# Reshaping a nanobody against an MXAN-0049 immunity domain protein

The starting design is a 118-residue nanobody that lays its CDR2, CDR3 and neighbouring framework across the strands and loops of its target, an Immunity MXAN-0049 protein domain-containing protein from Cystobacterineae. All structures and binding effects here are computed, and none has been measured.

Target: MEGQSEPYFILNALRIIRCIDDARCEEVRYWRPEDGDPDKVGQYRVVAGMRIDPSKVGDSHIFRPWGWTVALLVSERLKQVMEEEGITGTKFVEVA

Starting nanobody: QVKLEESGGGLVQAGGSLRLSCAASGSIDSISLMGWFRQAPGKEREFVADIDFDTDRTYYADSVKGRFTIYRDNYKNTVYLQMNSLKPEDTAVYYCNAYESGFIRSYWGQGTQVTVSS

Folding the sequences together gives this model.
Amino acid sequence: MEGQSEPYFILNALRIIRCIDDARCEEVRYWRPEDGDPDKVGQYRVVAGMRIDPSKVGDSHIFRPWGWTVALLVSERLKQVMEEEGITGTKFVEVA
Amino acid sequence: QVKLEESGGGLVQAGGSLRLSCAASGSIDSISLMGWFRQAPGKEREFVADIDFDTDRTYYADSVKGRFTIYRDNYKNTVYLQMNSLKPEDTAVYYCNAYESGFIRSYWGQGTQVTVSS
Repeated sequence: MEGQSEPYFILNALRIIRCIDDARCEEVRYWRPEDGDPDKVGQYRVVAGMRIDPSKVGDSHIFRPWGWTVALLVSERLKQVMEEEGITGTKFVEVA
Repeated sequence: QVKLEESGGGLVQAGGSLRLSCAASGSIDSISLMGWFRQAPGKEREFVADIDFDTDRTYYADSVKGRFTIYRDNYKNTVYLQMNSLKPEDTAVYYCNAYESGFIRSYWGQGTQVTVSS
């Protein structure tokens, strides 16, 4: 007999934290007014080699950085739990 | 890993045209943005143009807008920079770069020299 299918869920990290440390990142470029999307001006168009200020994070375990929500950030503890449970399909890069 | 190889640089008279090519190889399925920077002697490296692989939107530095066109080959991971109406101030080493999805890593080519004589 086959097992039953399992349900799936949307992961929606609700906490958005202004934590990117621009000066420590490898590269930061901002949306400019001439890029044609005025609502994005002041946000990041590129963040490579991201670094964050961990003093801004508090007790959060899963969140997105303000202005660069393509990234999903997790605490070291959450990373360790996922690894202990054998969860695959993820790649972690240290940012703090 | 991604490897980037530029070609198409050279010497051209002012008003002329060149086409630069940048071919990406390796783990290329994860590339989300490719573009060009340039560096003239004694100056800092500056953005020239890039193309977003997810949206096909293009972005240009003001100094090249209307003269340069960036585009990609849909069947190859090659990005081109068509440079028209070249000026002596366009003289620089032109570097291709690429970013992975999520922007975890960036990659850079070795550069190709463009020299525009007056």

Numbering runs sequentially along each chain, without an antibody scheme. In CDR2, binder D50 forms salt bridges with target R29 and R45, Y59 rests on target W31, D35 and R45, and R57 hydrogen-bonds to the target's D35 backbone. Framework F37 and F47 lie against target R29.

In CDR3, Y99 hydrogen-bonds to target E27 and R29 and sits against E27, V46 and A48. Binder F103 covers target V46 and W68, while I104 reaches target V93. Every replacement is in the binder and is judged against the working design, the best so far.

## Round 1: Y59->D/Y99->R/F103->W

Y59->D/Y99->R/F103->W is predicted to diminish binding sharply. The model cannot place the variant reliably, so only the old contacts guide us. Two tyrosines give way to charges, and the ring against target V46 and W68 grows, but these effects cannot be separated.

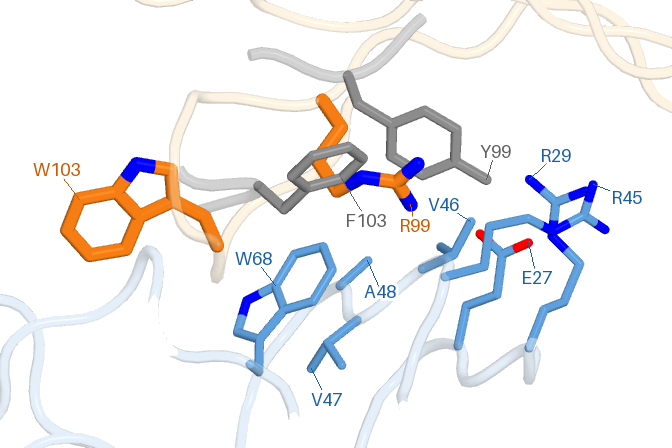
F103->W and Y99->R near target E27, R29, V46 and W68, with old side chains gray, new ones orange and target residues blue. Here and below, any dashes link polar atoms that lie close in one sampled model; the description keeps to bonds found in a majority of the models.

## Round 2: Y99->F/S101->R

With Y99->F/S101->R, the nanobody is a poorer predicted binder, and its pose is uncertain. Phenylalanine lacks the hydroxyl for hydrogen bonds to target E27 and R29, which may matter in this arrangement of CDR3. Binder S101 has no lasting contact to lose, though the arrival of arginine could contribute.

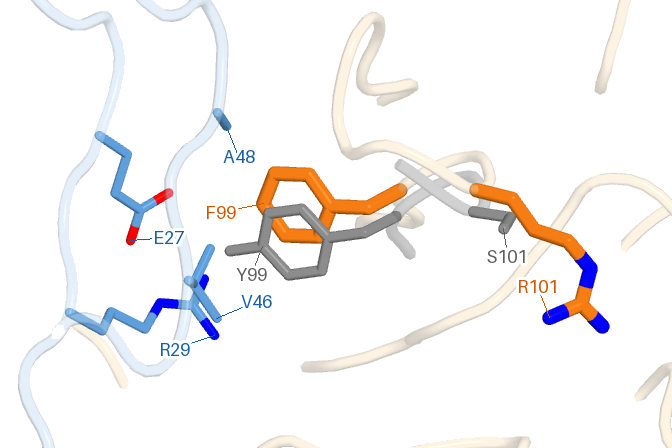
Y99->F and S101->R with target E27, R29, V46 and A48.

## Round 3: Y59->D

Y59->D alone makes the design far less likely to bind, by the model. No dependable pose emerges. Aspartate probably removes useful surface against target W31 and R45 while bringing a negative charge toward target D35. This replacement could by itself account for round 1.

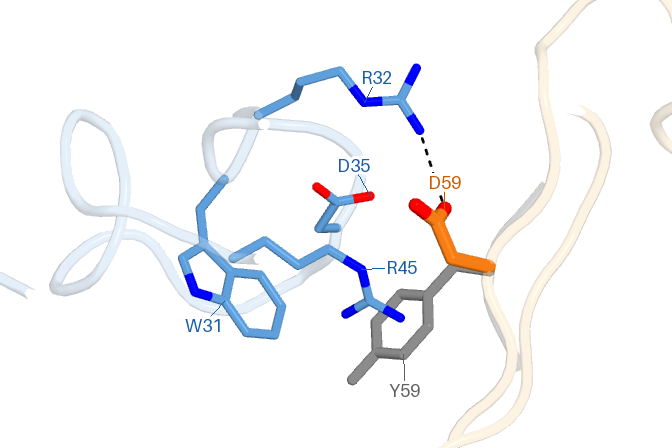
Y59->D beside target W31, R32, D35 and R45.

## Round 4: D50->A/Y99->H/R105->Q

Predicted binding falls steeply with D50->A/Y99->H/R105->Q, and the placement is unresolved. Alanine cannot make salt bridges to target R29 and R45, and histidine offers target V46 and A48 a smaller, more polar ring. Any relief from removing binder R105's charge near target K91 is hidden.

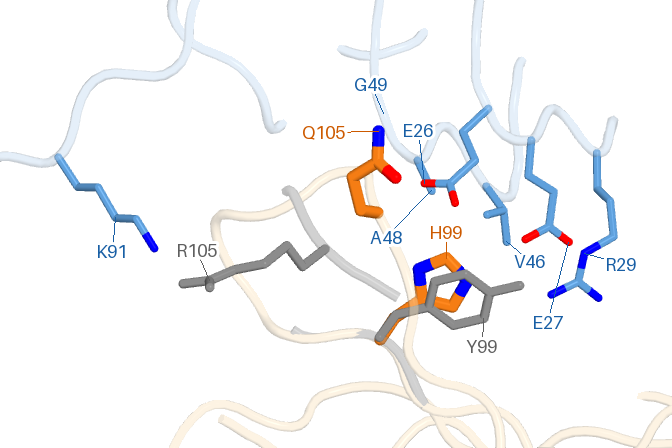
Y99->H and R105->Q, overlaid on the earlier pose, with target E27, R29, V46, A48 and K91.

## Round 5: D50->E/R57->Y/F103->N

D50->E/R57->Y/F103->N gives a much poorer predicted binder, with no trustworthy pose. Glutamate keeps the charge facing target R29 and R45 but lengthens its reach. Tyrosine displaces the arginine bonded to the target's D35 backbone, and asparagine is a polar partner for target V46 and W68. Any of these could be costly.

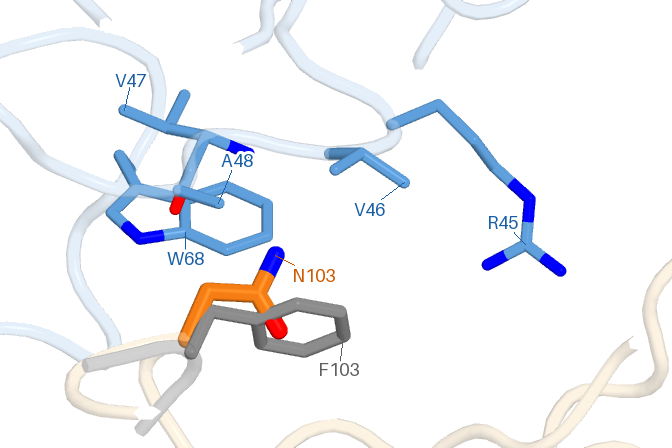
F103->N near target R45, V46, V47, A48 and W68.

## Round 6: R57->K/Y99->R

The model rates R57->K/Y99->R as far less likely to bind. It settles on no clear arrangement. Lysine preserves the charge at 57, so I suspect position 99 more: arginine might pair with target E27, but it also approaches target R29 and gives up the ring against V46 and A48.

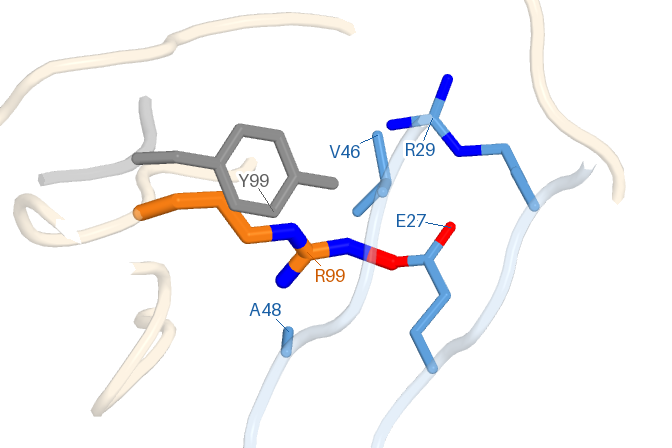
Y99->R with target E27, R29, V46 and A48.

## Round 7: D50->S/G102->S

A large loss of predicted binding follows D50->S/G102->S, leaving the pose in doubt. Serine at 50 cannot balance target R29 and R45, the likeliest explanation. Binder G102 only grazes target W68, although replacing glycine may restrict the loop.

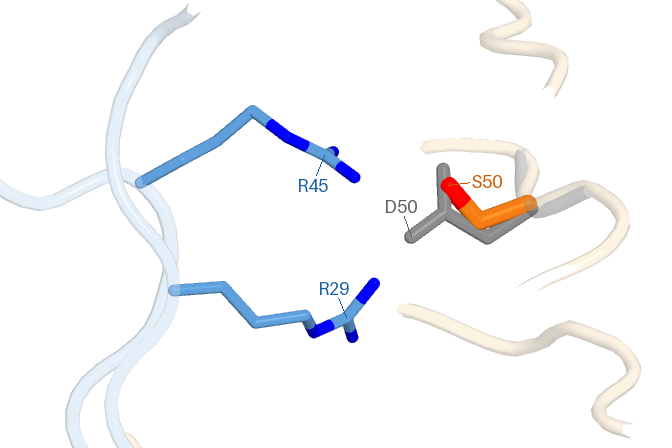
D50->S, overlaid on the earlier pose, with target R29 and R45.

## Round 8: D50->N/Y99->F/F103->L

D50->N/Y99->F/F103->L is predicted to diminish binding greatly. The complex is again poorly defined. Asparagine has aspartate's shape without its charge, which hints that the target arginines need an acid. However, the hydroxyl at 99 and the ring at 103 disappear too.

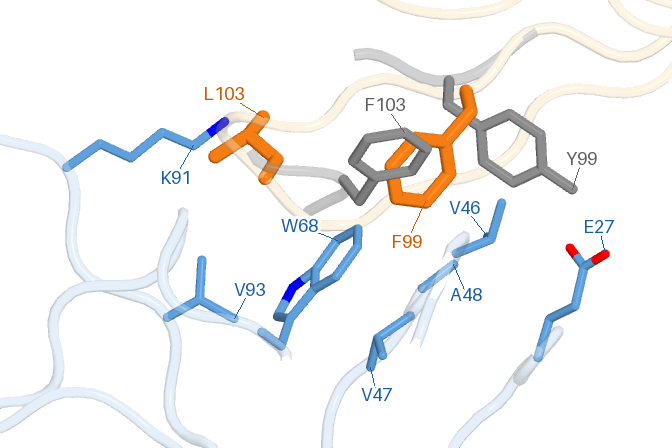
Y99->F and F103->L, overlaid on the earlier pose, with target E27, V46, V47, A48 and W68.

## Round 9: R57->Y/Y99->H/E100->Y

R57->Y/Y99->H/E100->Y leaves a far poorer predicted binder that the model cannot position with confidence. The side chains bonded to target D35, E27 and R29 are altered, and an acid that brushes target K91 is removed. No single cause stands out, and the starting design remains the working design.

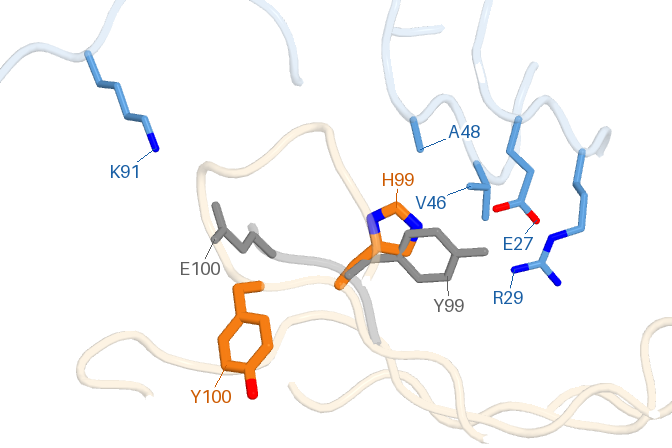
Y99->H and E100->Y, overlaid on the earlier pose, with target E27, R29, V46, A48 and K91.

## Round 10: S30->L/F103->Y/I104->G

S30->L/F103->Y/I104->G is predicted to boost binding, and becomes the working design. CDR3 sits differently: Y103 lies against target K91 instead of V46 and W68, while G104 trades isoleucine's contact with target V93 for a backbone-to-backbone hydrogen bond with target G49. Binder L30 makes no persistent contact.

Elsewhere, binder F37 reaches target E27, N97 hydrogen-bonds to target R29, and Y99 exchanges its bond to target E27 for one to the V47 backbone. Glycine may let the loop settle closer, but no replacement is tested alone.

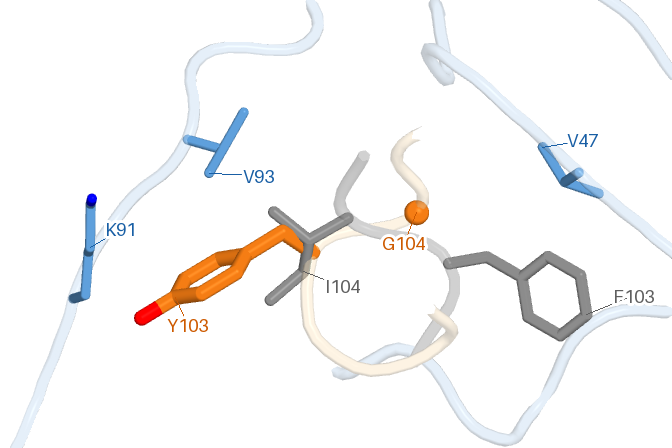
F103->Y and I104->G, with the old binder overlaid on the new pose, near target V47, K91 and V93.

## Round 11: Y59->I/Y99->F/G104->Q

Y59->I/Y99->F/G104->Q leaves predicted binding essentially unchanged and is not carried forward. Binder I59 keeps target D35 and R45 but loses W31, which binder R57 now touches. F99 drops the bond to target V47 and reaches W68. Q104 retains the backbone bond to target G49, so that bond does not require glycine, and adds a hydrogen bond to W68. Gains and losses may cancel.

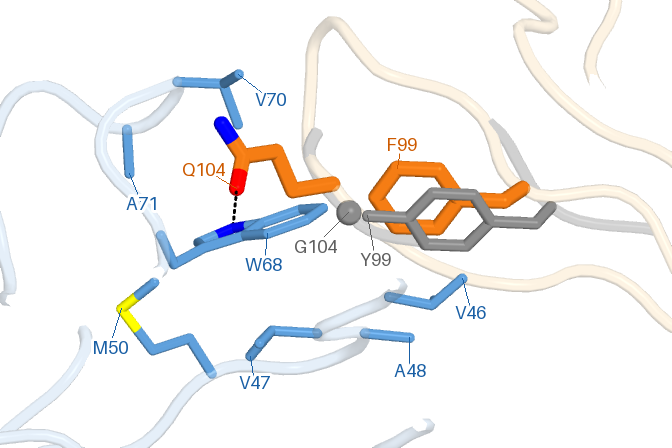
Y99->F and G104->Q with target V46, V47, A48, W68 and V70.

## Round 12: L33->R/Y59->I/G104->N

By the model, L33->R/Y59->I/G104->N is much less likely to bind. No reliable pose is found. Since I59 and a larger residue at 104 are tolerated in round 11, suspicion falls on binder R33. The original leucine skims target R29, R45 and V46, so arginine could crowd and repel that positive patch.

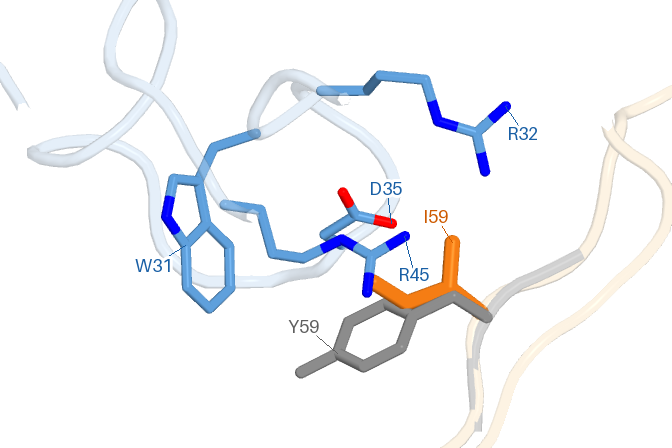
Y59->I, overlaid on the earlier pose, with target W31, R32, D35 and R45.

## Round 13: S101->R/G102->E

S101->R/G102->E yields a better predicted binder, and both replacements enter the working design. Neither old residue holds a steady contact. Binder R101 now lies against target W68, where an arginine's long chain and flat, charged end suit the indole ring. E102 remains free of the target, though it could influence loop shape and shares the credit.

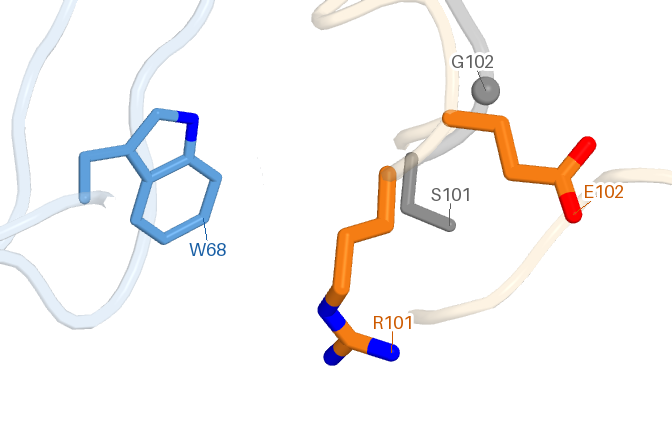
S101->R and G102->E near target W68.

## Round 14: D50->T/S106->I

D50->T/S106->I is predicted to diminish binding severely, and the pose becomes uncertain. Threonine forfeits the salt bridges to target R29 and R45. Isoleucine adds bulk where serine just reaches target E26 and A48, but the earlier results at 50 make the missing acid the stronger suspect.

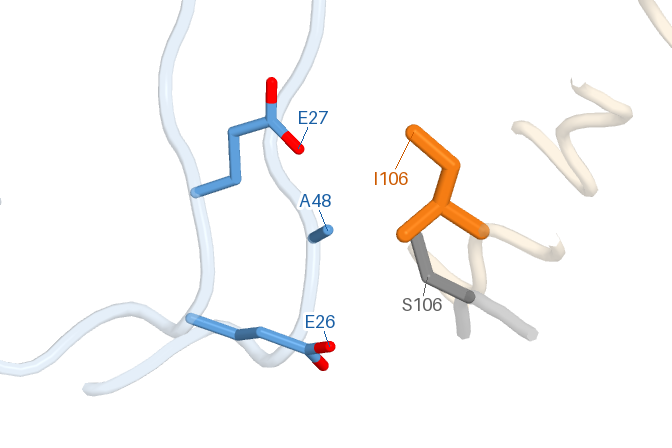
S106->I beside target E26, E27 and A48.

## Round 15: D50->E

D50->E on its own produces a far poorer predicted binder. The salt bridges to target R29 and R45 survive, and binder S106 gains a hydrogen bond to target E27. Yet binder F37 leaves target E27, F47 leaves R29, and D62 loses the working design's salt bridge to target R32. The extra methylene seems to preserve the charge pairing at the expense of the framework's fit.

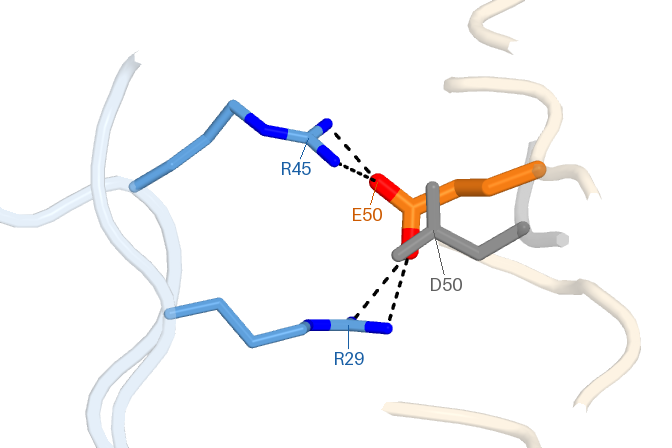
D50->E with target R29 and R45.

## Round 16: Y59->L

Y59->L makes the nanobody less likely to bind, by the model. Leucine still meets target D35 and R45 but no longer W31, and binder D62 loses its salt bridge to target R32. Tyrosine's longer, flatter side chain appears to span this site better.

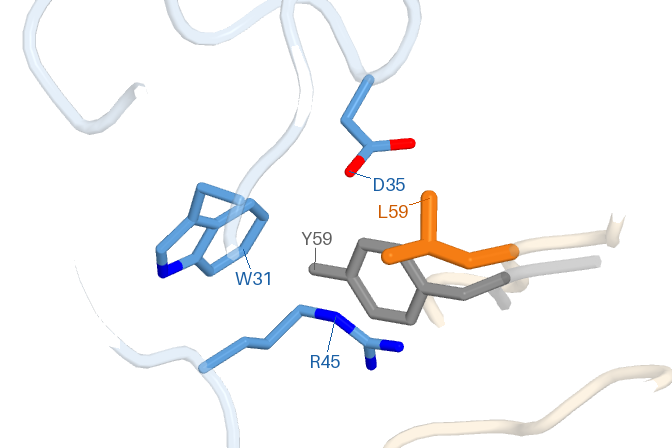
Y59->L near target W31, D35 and R45.

## Round 17: Y99->F

Y99->F is predicted to boost binding and is kept. Phenylalanine retains tyrosine's contacts with target V46, V47, A48 and W68, losing only the hydrogen bond to the V47 backbone. These largely nonpolar surroundings may favor a ring with no hydroxyl to bury.

Y99->F and S101->R together lower predicted binding in round 2, when Y99 bonds to target E27 and R29. The reseated CDR3 plausibly explains why both are now accommodated.

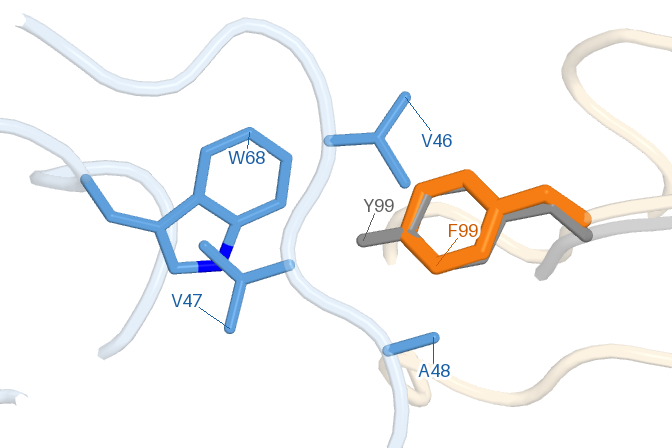
Y99->F among target V46, V47, A48 and W68.

## The resulting design and what the target wants

The best design carries S30->L/Y99->F/S101->R/G102->E/F103->Y/I104->G. It is a far better predicted binder than the start, with a confidently modelled interface.

Final nanobody: QVKLEESGGGLVQAGGSLRLSCAASGSIDLISLMGWFRQAPGKEREFVADIDFDTDRTYYADSVKGRFTIYRDNYKNTVYLQMNSLKPEDTAVYYCNAFEREYGRSYWGQGTQVTVSS

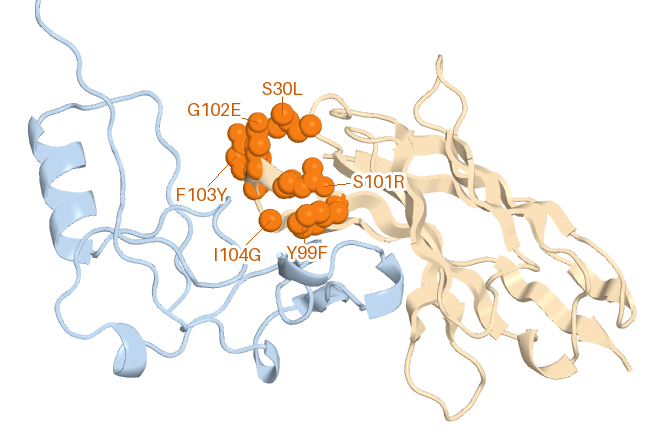
The whole final complex, with the target pale blue, the binder pale orange and side chains that differ from the start as orange spheres.

The predictions favor a short acid at binder position 50, facing target R29 and R45, with framework F37 and F47 close against R29. Every variant that replaces this aspartate fares much worse, even with glutamate. At 59 they favor tyrosine spanning target W31, D35 and R45: leucine is poorer and aspartate far poorer.

In the reseated CDR3, they favor phenylalanine at 99 against target V46, V47, A48 and W68. Arginine at 101 on target W68 and V70, tyrosine at 103 on target K91, and a backbone bond from 104 to target G49 complete the arrangement, though each is supported only in combination.

The predictions argue against lengthening or neutralizing binder D50 and against shrinking Y59. More tentatively, they disfavor arginine or histidine at 99, and arginine at 33 beside the target's own arginines.